Student: The target is acyl carrier protein from Actinomycetes: MTMNIEISPAELEAWLIDRVAGYLRLDAQEVDPQAPFSDLGLDSVYALTLAGDIEDALGIDVEPTLAWDYPTISALSDGLMALVRAAKEAA
The starting minibinder is: PSAKEIAAARLKRYEEKVFKEFYELERLKKAGLLSPEEVKRRKREFRAKFKAIIAEREAIAAQ

Co-folded model of the target and the binder:
């Protein structure tokens, strides 16, 4: 699924929650967006998979270390919004 | 060692091999040694491998 690059921060966070819930076999309401990924059980294999899913959905290149730089869903959402804005300005 | 433990150890060795290959891809990409088309193709291959690892972890956990 390709998201609109004009996605709002709330929409992006909700999408990230759904992806992480799917990886971990949790309901979305069980995924705390303020919890560190390590506390949720998201390891490097899931983190690299998530980075690839983000690239596909947003049409941007992201570093494979993204989940380590932004270790919660909330922080990742904020960091991704900044990357999306930067990509739009460079176009 | 149990069959579950043997399978988990084999999967962990495979994971390590896949990570080494992935970081080599990143090195080649940053060095400018791969075309954008080759980077995209290899990334797609690695994503399939990561998803297969996740599926196998779940299969072992269900034993």
């Amino acid at each position: 699924m390709t998201m609109n690059i004009e996605i709002s921060p709330a929409e992006l966070e909700a999408w990230l929650i759904d992806r992480v819930a799917g990886y971990l076999r949790l309901d979305a309401q069980e995924v705390d967006p303020q919890a560190p990924f390590s506390d949720l059980g998201l390891d490097s294999v899931y983190a690299l998979t998530l980075a690839g899913d983000i690239e596909d959905a947003l049409g941007i290149d992201v570093e494979p270390t993204l989940a380590w730089d932004y270790p919660t869903i909330s922080a990742l959402s904020d960091g991704l919004m900044a990357l999306v804005r930067a990509a739009k300005e460079a176009a | 060692p149990s069959a579950k433990e043997i399978a988990a150890a084999r999967l962990k060795r495979y994971e390590e091999k896949v990570f080494k290959e992935f970081y080599e891809l990143e090195r080649l990409k940053k060095a400018g040694l791969l075309s954008p088309e080759e980077v995209k193709r290899r990334k797609r291959e690695f994503r399939a491998k990561f998803k297969a690892i996740i599926a196998e972890r779940e299969a072992i956990a269900a034993q």
Every structure and change in binding here is predicted, not measured.

Does the I54N mutant bind more tightly than the starting design?

Tutor: No, it is predicted to bind less tightly, so the start remains the running best. A hydrophobic residue on the binder's second helix turns polar, but neither design docks reliably enough for contacts to explain the loss.

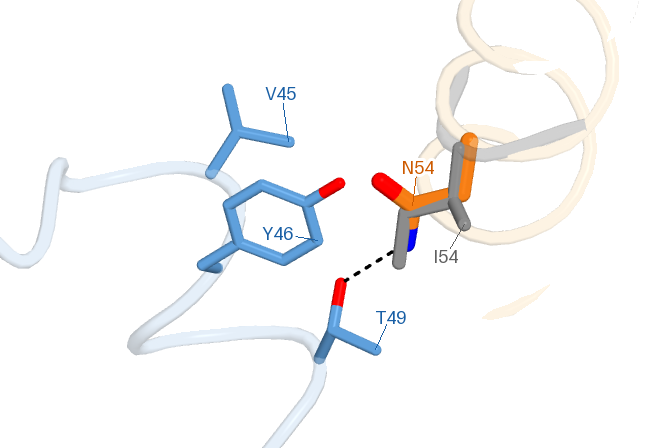
I54N near target Val45, Tyr46 and Thr49, with the old side chain overlaid in gray, the new in orange and target residues in blue. The close-ups each come from a single predicted structure, whose polar contacts are dashed; only those that persist from model to model count as bonds in the text.

Student: Does F19A+F50D hold on more tightly?

Tutor: Seemingly not; its predicted grip loosens. Each binder helix loses an aromatic ring, but the binding geometry remains uncertain, and neither substitution can be blamed alone.

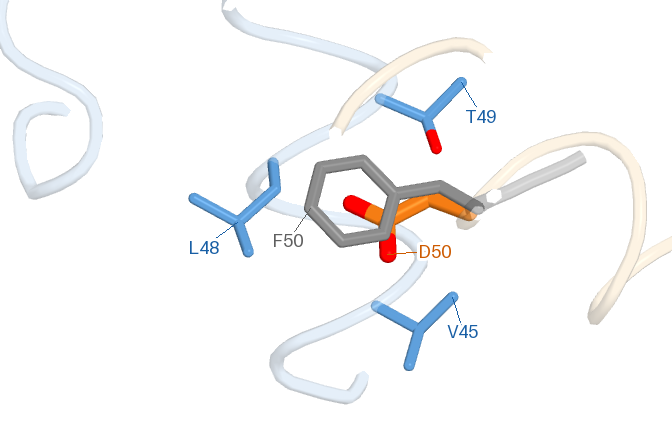
F50D with target Val45, Leu48 and Thr49.

Student: Is R57V an improvement or a regression?

Tutor: A predicted regression. The second helix trades a long, positive side chain for a short, nonpolar one, with no dependable contacts to show why that matters.

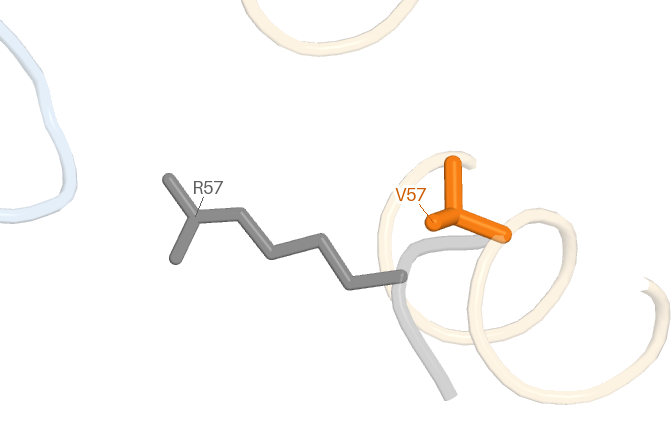
R57V in overlay, with no target residue close enough to draw.

Student: How does predicted affinity change with K30R?

Tutor: It holds steady, so the start stays. This first-helix position keeps its positive charge, and the binder's placement is still unresolved.

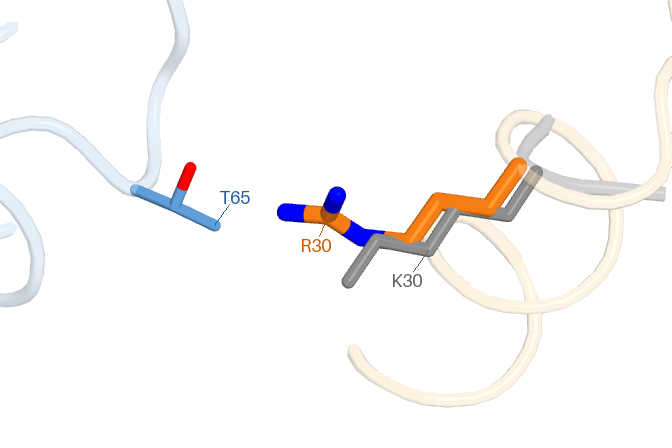
K30R in overlay, with target Thr65.

Student: Does K51Y bind more tightly than the running best?

Tutor: Yes, in the prediction, and it is carried forward. The binder now has a well-defined placement. Its second-helix Tyr51 hydrogen-bonds to target Arg19 and Asp53 and rests against Thr49 and Asp53. Tyrosine probably suits this patch by combining a ring for packing with a hydroxyl for polar partners.

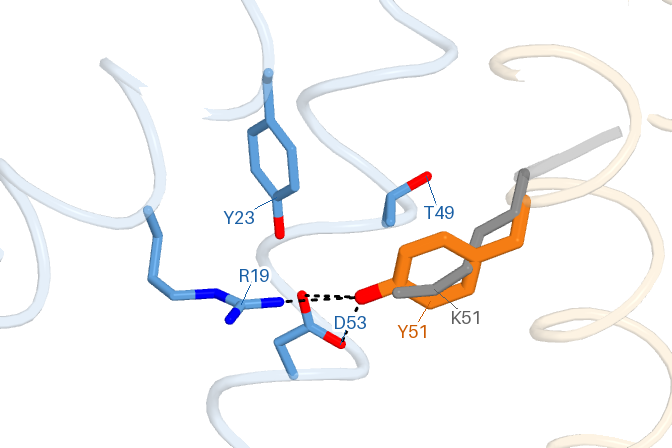
K51Y with target Arg19, Tyr23, Thr49 and Asp53.

Student: Does K29E strengthen the hold?

Tutor: Seemingly not; the modelled grip loosens greatly. Lys29, on the binder's first helix, forms a salt bridge with Asp61 in a target loop. Glutamate would probably repel that partner, and the mutant no longer docks convincingly.

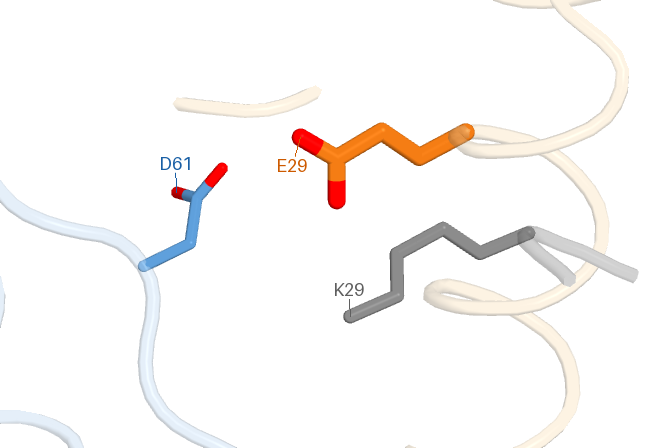
K29E with target Asp61.

Student: Is E58H a step forward or back?

Tutor: A large predicted step forward, giving a new running best. The binder's second-helix Glu58 makes a salt bridge with target Arg25. His58 still lies against Arg25, but hydrogen-bonds to both it and the backbone of target Tyr23, which may anchor the helix more precisely. Binder Arg47 also gains contact with target Asp53.

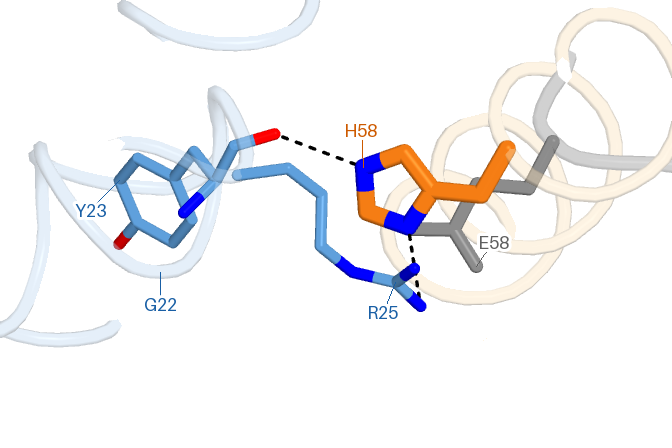
E58H with target Gly22, Tyr23 and Arg25.

Student: What happens to predicted affinity with E26Y+K30M?

Tutor: It holds steady, and neither substitution is kept. On the binder's first helix, Tyr26 retains the contact with target Pro64 and adds a hydrogen bond to Glu63, while Met30 gives up lysine's salt bridge to that same glutamate. Binder Arg47 also loses its packing against target Asp53. Gains and losses may cancel.

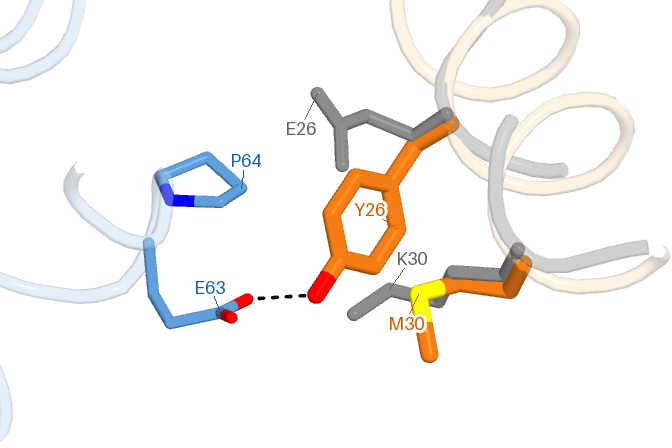
E26Y+K30M with target Glu63 and Pro64.

Student: Does K29H+R57H bind more tightly?

Tutor: No, it is predicted to bind far less tightly, with no reliable placement. In the running best, Lys29 pairs with target Asp61, while Arg57 pairs with target Asp43 and leans on Val45. Shorter and mostly neutral, histidine probably sustains such bridges poorly, though the two effects cannot be separated.

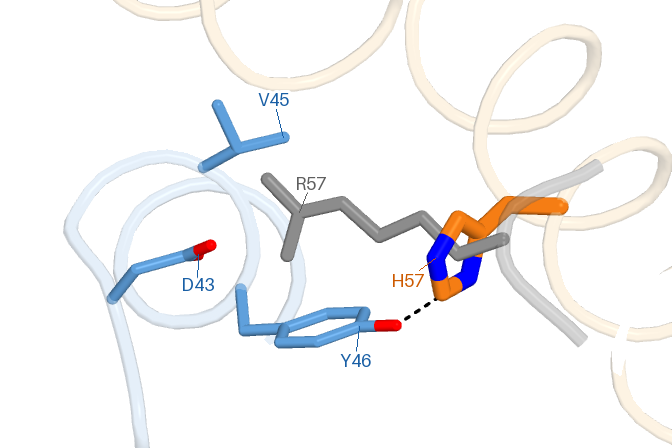
R57H with target Asp43, Val45 and Tyr46.

Student: Does H58W hold the target more firmly?

Tutor: Seemingly not; its predicted grip stays similar, so the binder keeps His58. Tryptophan preserves the backbone hydrogen bond to target Tyr23 and adds packing there, perhaps offsetting two losses: the hydrogen bond to target Arg25 and binder Arg47's packing against target Asp53.

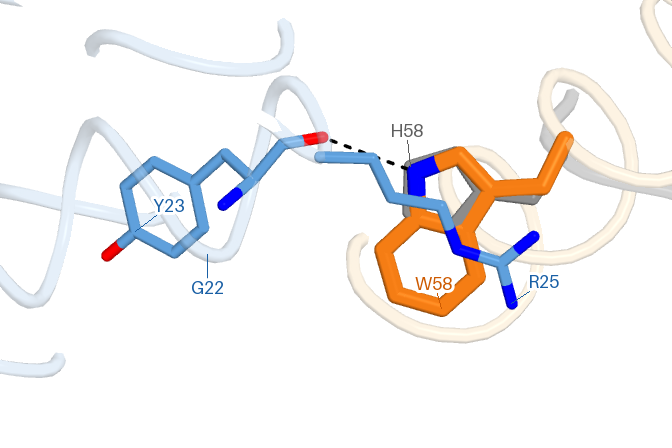
H58W with target Gly22, Tyr23 and Arg25.

Student: Is I54L an improvement or a regression?

Tutor: A predicted regression. Binder Ile54 nestles against target Val45, Tyr46 and Thr49. Leucine keeps these neighbours and also reaches target Tyr23, so the contacts do not explain the drop. Isoleucine's branching may simply fit better.

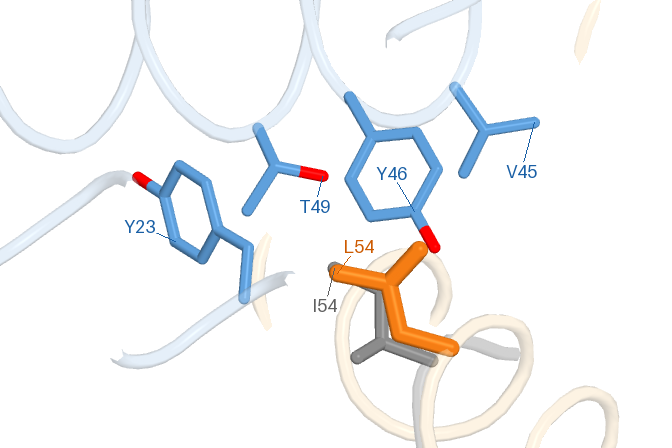
I54L with target Tyr23, Val45, Tyr46 and Thr49.

Student: Describe the change in predicted affinity with K43Q.

Tutor: It falls. Lys43, on the binder's second helix, bridges to target Glu55 and Asp61, whereas neutral glutamine only grazes Glu55. Binder Lys29 also loses its bridge to Asp61, and binder Tyr51 its contact with target Tyr23, suggesting that this charge steadies the wider interface.

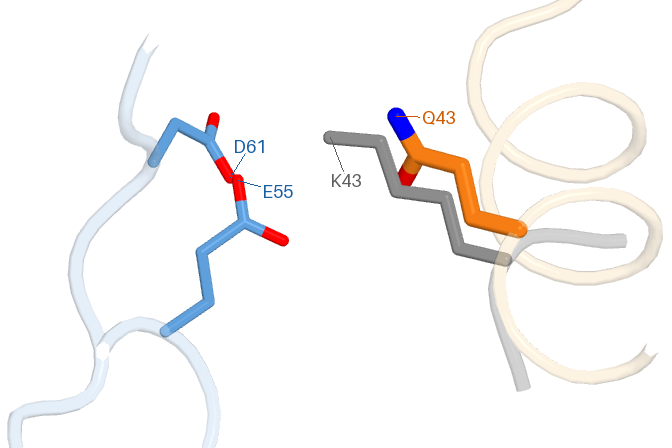
K43Q with target Glu55 and Asp61.

Student: Does F22E bind more tightly?

Tutor: No, less tightly, by prediction. The binder's first-helix Phe22 sits against target Leu48 and Pro64, which glutamate hardly reaches. A carboxylate is presumably a poor replacement for a ring on this nonpolar surface.

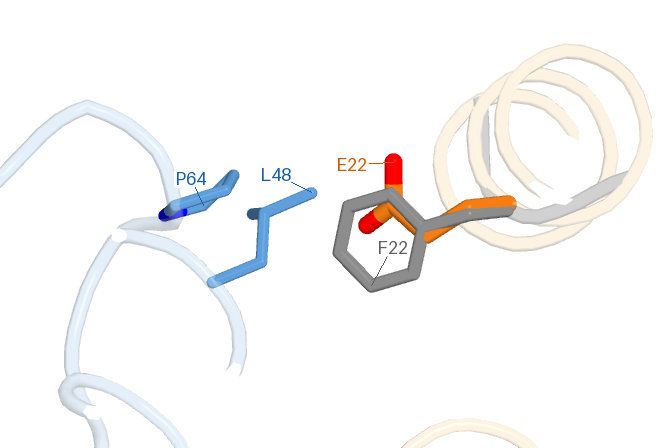
F22E with target Leu48 and Pro64.

Student: Does F19S+R47H hold on more tightly?

Tutor: Seemingly yes; predicted binding improves, and both substitutions join the running best. On the second helix, Arg47's salt bridges to target Asp53 and Asp56 give way to His47's hydrogen bonds with the Asp53 side chain and the backbone of Thr49 and Asp53. Its packing extends from target Gly52 and Asp53 to include Thr49.

On the first helix, Ser19 merely brushes target Leu48, where Phe19 covers Ser44, Val45 and Leu48. Meanwhile, binder Tyr23 settles against target Leu48 and Pro64, and binder Glu15 approaches the like-charged target Asp43. Histidine's close fit and the repacking could each help, but neither substitution is tested alone.

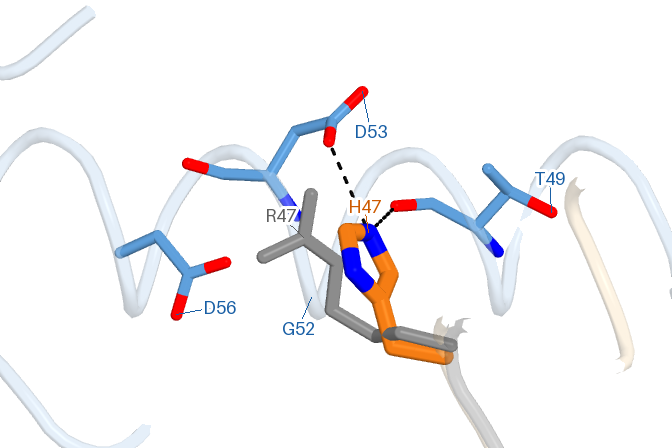
R47H with target Thr49, Gly52, Asp53 and Asp56.

Student: Is E26L+I54Y a gain or a loss for binding?

Tutor: A large predicted loss, leaving the docking uncertain. Binder Glu26 touches target Pro64 near the like-charged Glu63, and binder Ile54 fits against target Tyr23, Tyr46 and Thr49. Leucine might relieve repulsion while tyrosine crowds a snug site, but their separate effects are unknown.

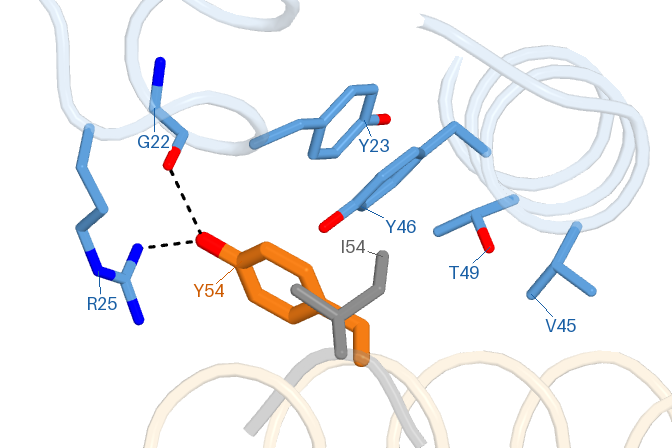
I54Y with target Gly22, Tyr23, Arg25, Val45, Tyr46 and Thr49.

Student: How does predicted affinity respond to E15M?

Tutor: It falls sharply, even though a negative charge near target Asp43 disappears. The binder's first-helix Glu15 rests on target Val45; methionine scarcely meets it, and binder Arg57 loses its contact there too. That lost packing may contribute, though it hardly explains so large a drop.

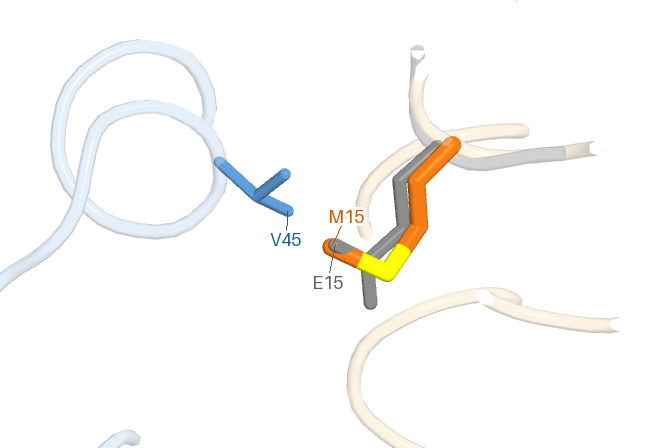
E15M with target Val45.

Student: Does Y23L+R57V bind more tightly?

Tutor: No, far less tightly in the prediction, and its placement is unclear. Binder Tyr23 covers target Leu48 and Pro64, while binder Arg57 bridges to target Asp43 and lies along Val45 and Tyr46. Valine cannot make that bridge, and both smaller residues probably cover less surface. R57V alone also weakens the start's predicted binding, but its share here is unknown.

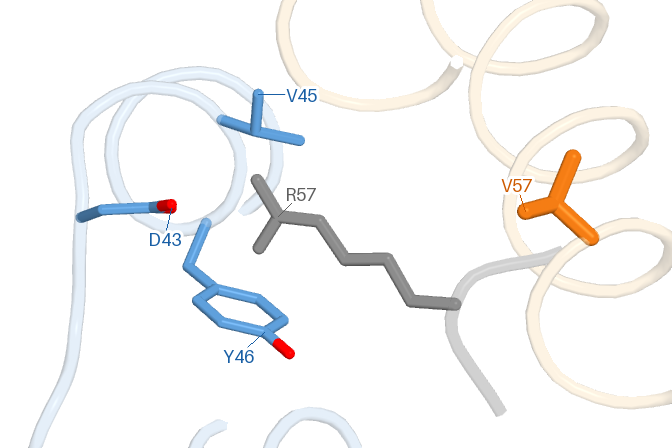
R57V overlaid on the running best's pose, with target Asp43, Val45 and Tyr46.

Student: Does H47R+I54L tighten the hold?

Tutor: Seemingly not; the computed grip loosens. Binder Arg47 regains salt bridges to target Asp53 and Asp56 but lacks histidine's backbone hydrogen bonds, while Leu54 keeps isoleucine's neighbours. Among other shifts, binder His58 loses its hydrogen bond to target Arg25, and binder Arg57 its contact with target Tyr46. Since I54L is unfavourable by itself, arginine cannot be singled out.

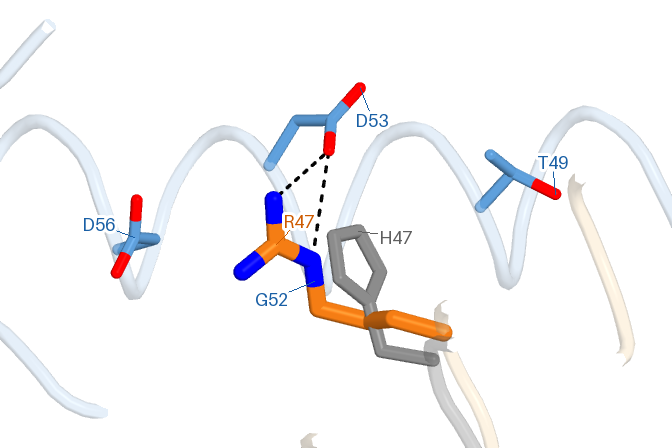
H47R with target Thr49, Gly52, Asp53 and Asp56.

Student: Which design is best overall?

Tutor: The one carrying F19S+R47H+K51Y+E58H, predicted to bind far better than the start: PSAKEIAAARLKRYEEKVSKEFYELERLKKAGLLSPEEVKRRKREFHAKFYAIIAERHAIAAQ

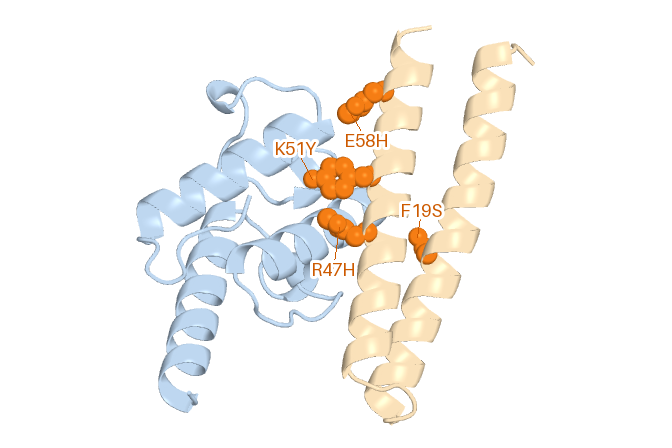
The final complex, with the target pale blue, the binder pale orange and side chains that differ from the start as orange spheres.

Student: What does this target want from a binder?

Tutor: The predictions favor a hydrophobic centre, with binder Phe22, Tyr23 and Phe50 around target Leu48, and Ile54 against target Tyr23, Tyr46 and Thr49. Nearby, they favor rings that both pack and hydrogen-bond: tyrosine at binder position 51, histidine or tryptophan at 58, and His47, at least alongside Ser19. Positive side chains meet the target's acids, with binder Lys29 and Lys43 at Asp61, Lys43 also at Glu55, and Arg57 at Asp43.

They disfavor removing or reversing those charges, putting an acid at binder position 22, and replacing Ile54, even with leucine. Nor does removing an apparent charge clash guarantee a gain: at binder position 15, the predictions strongly prefer glutamate to methionine.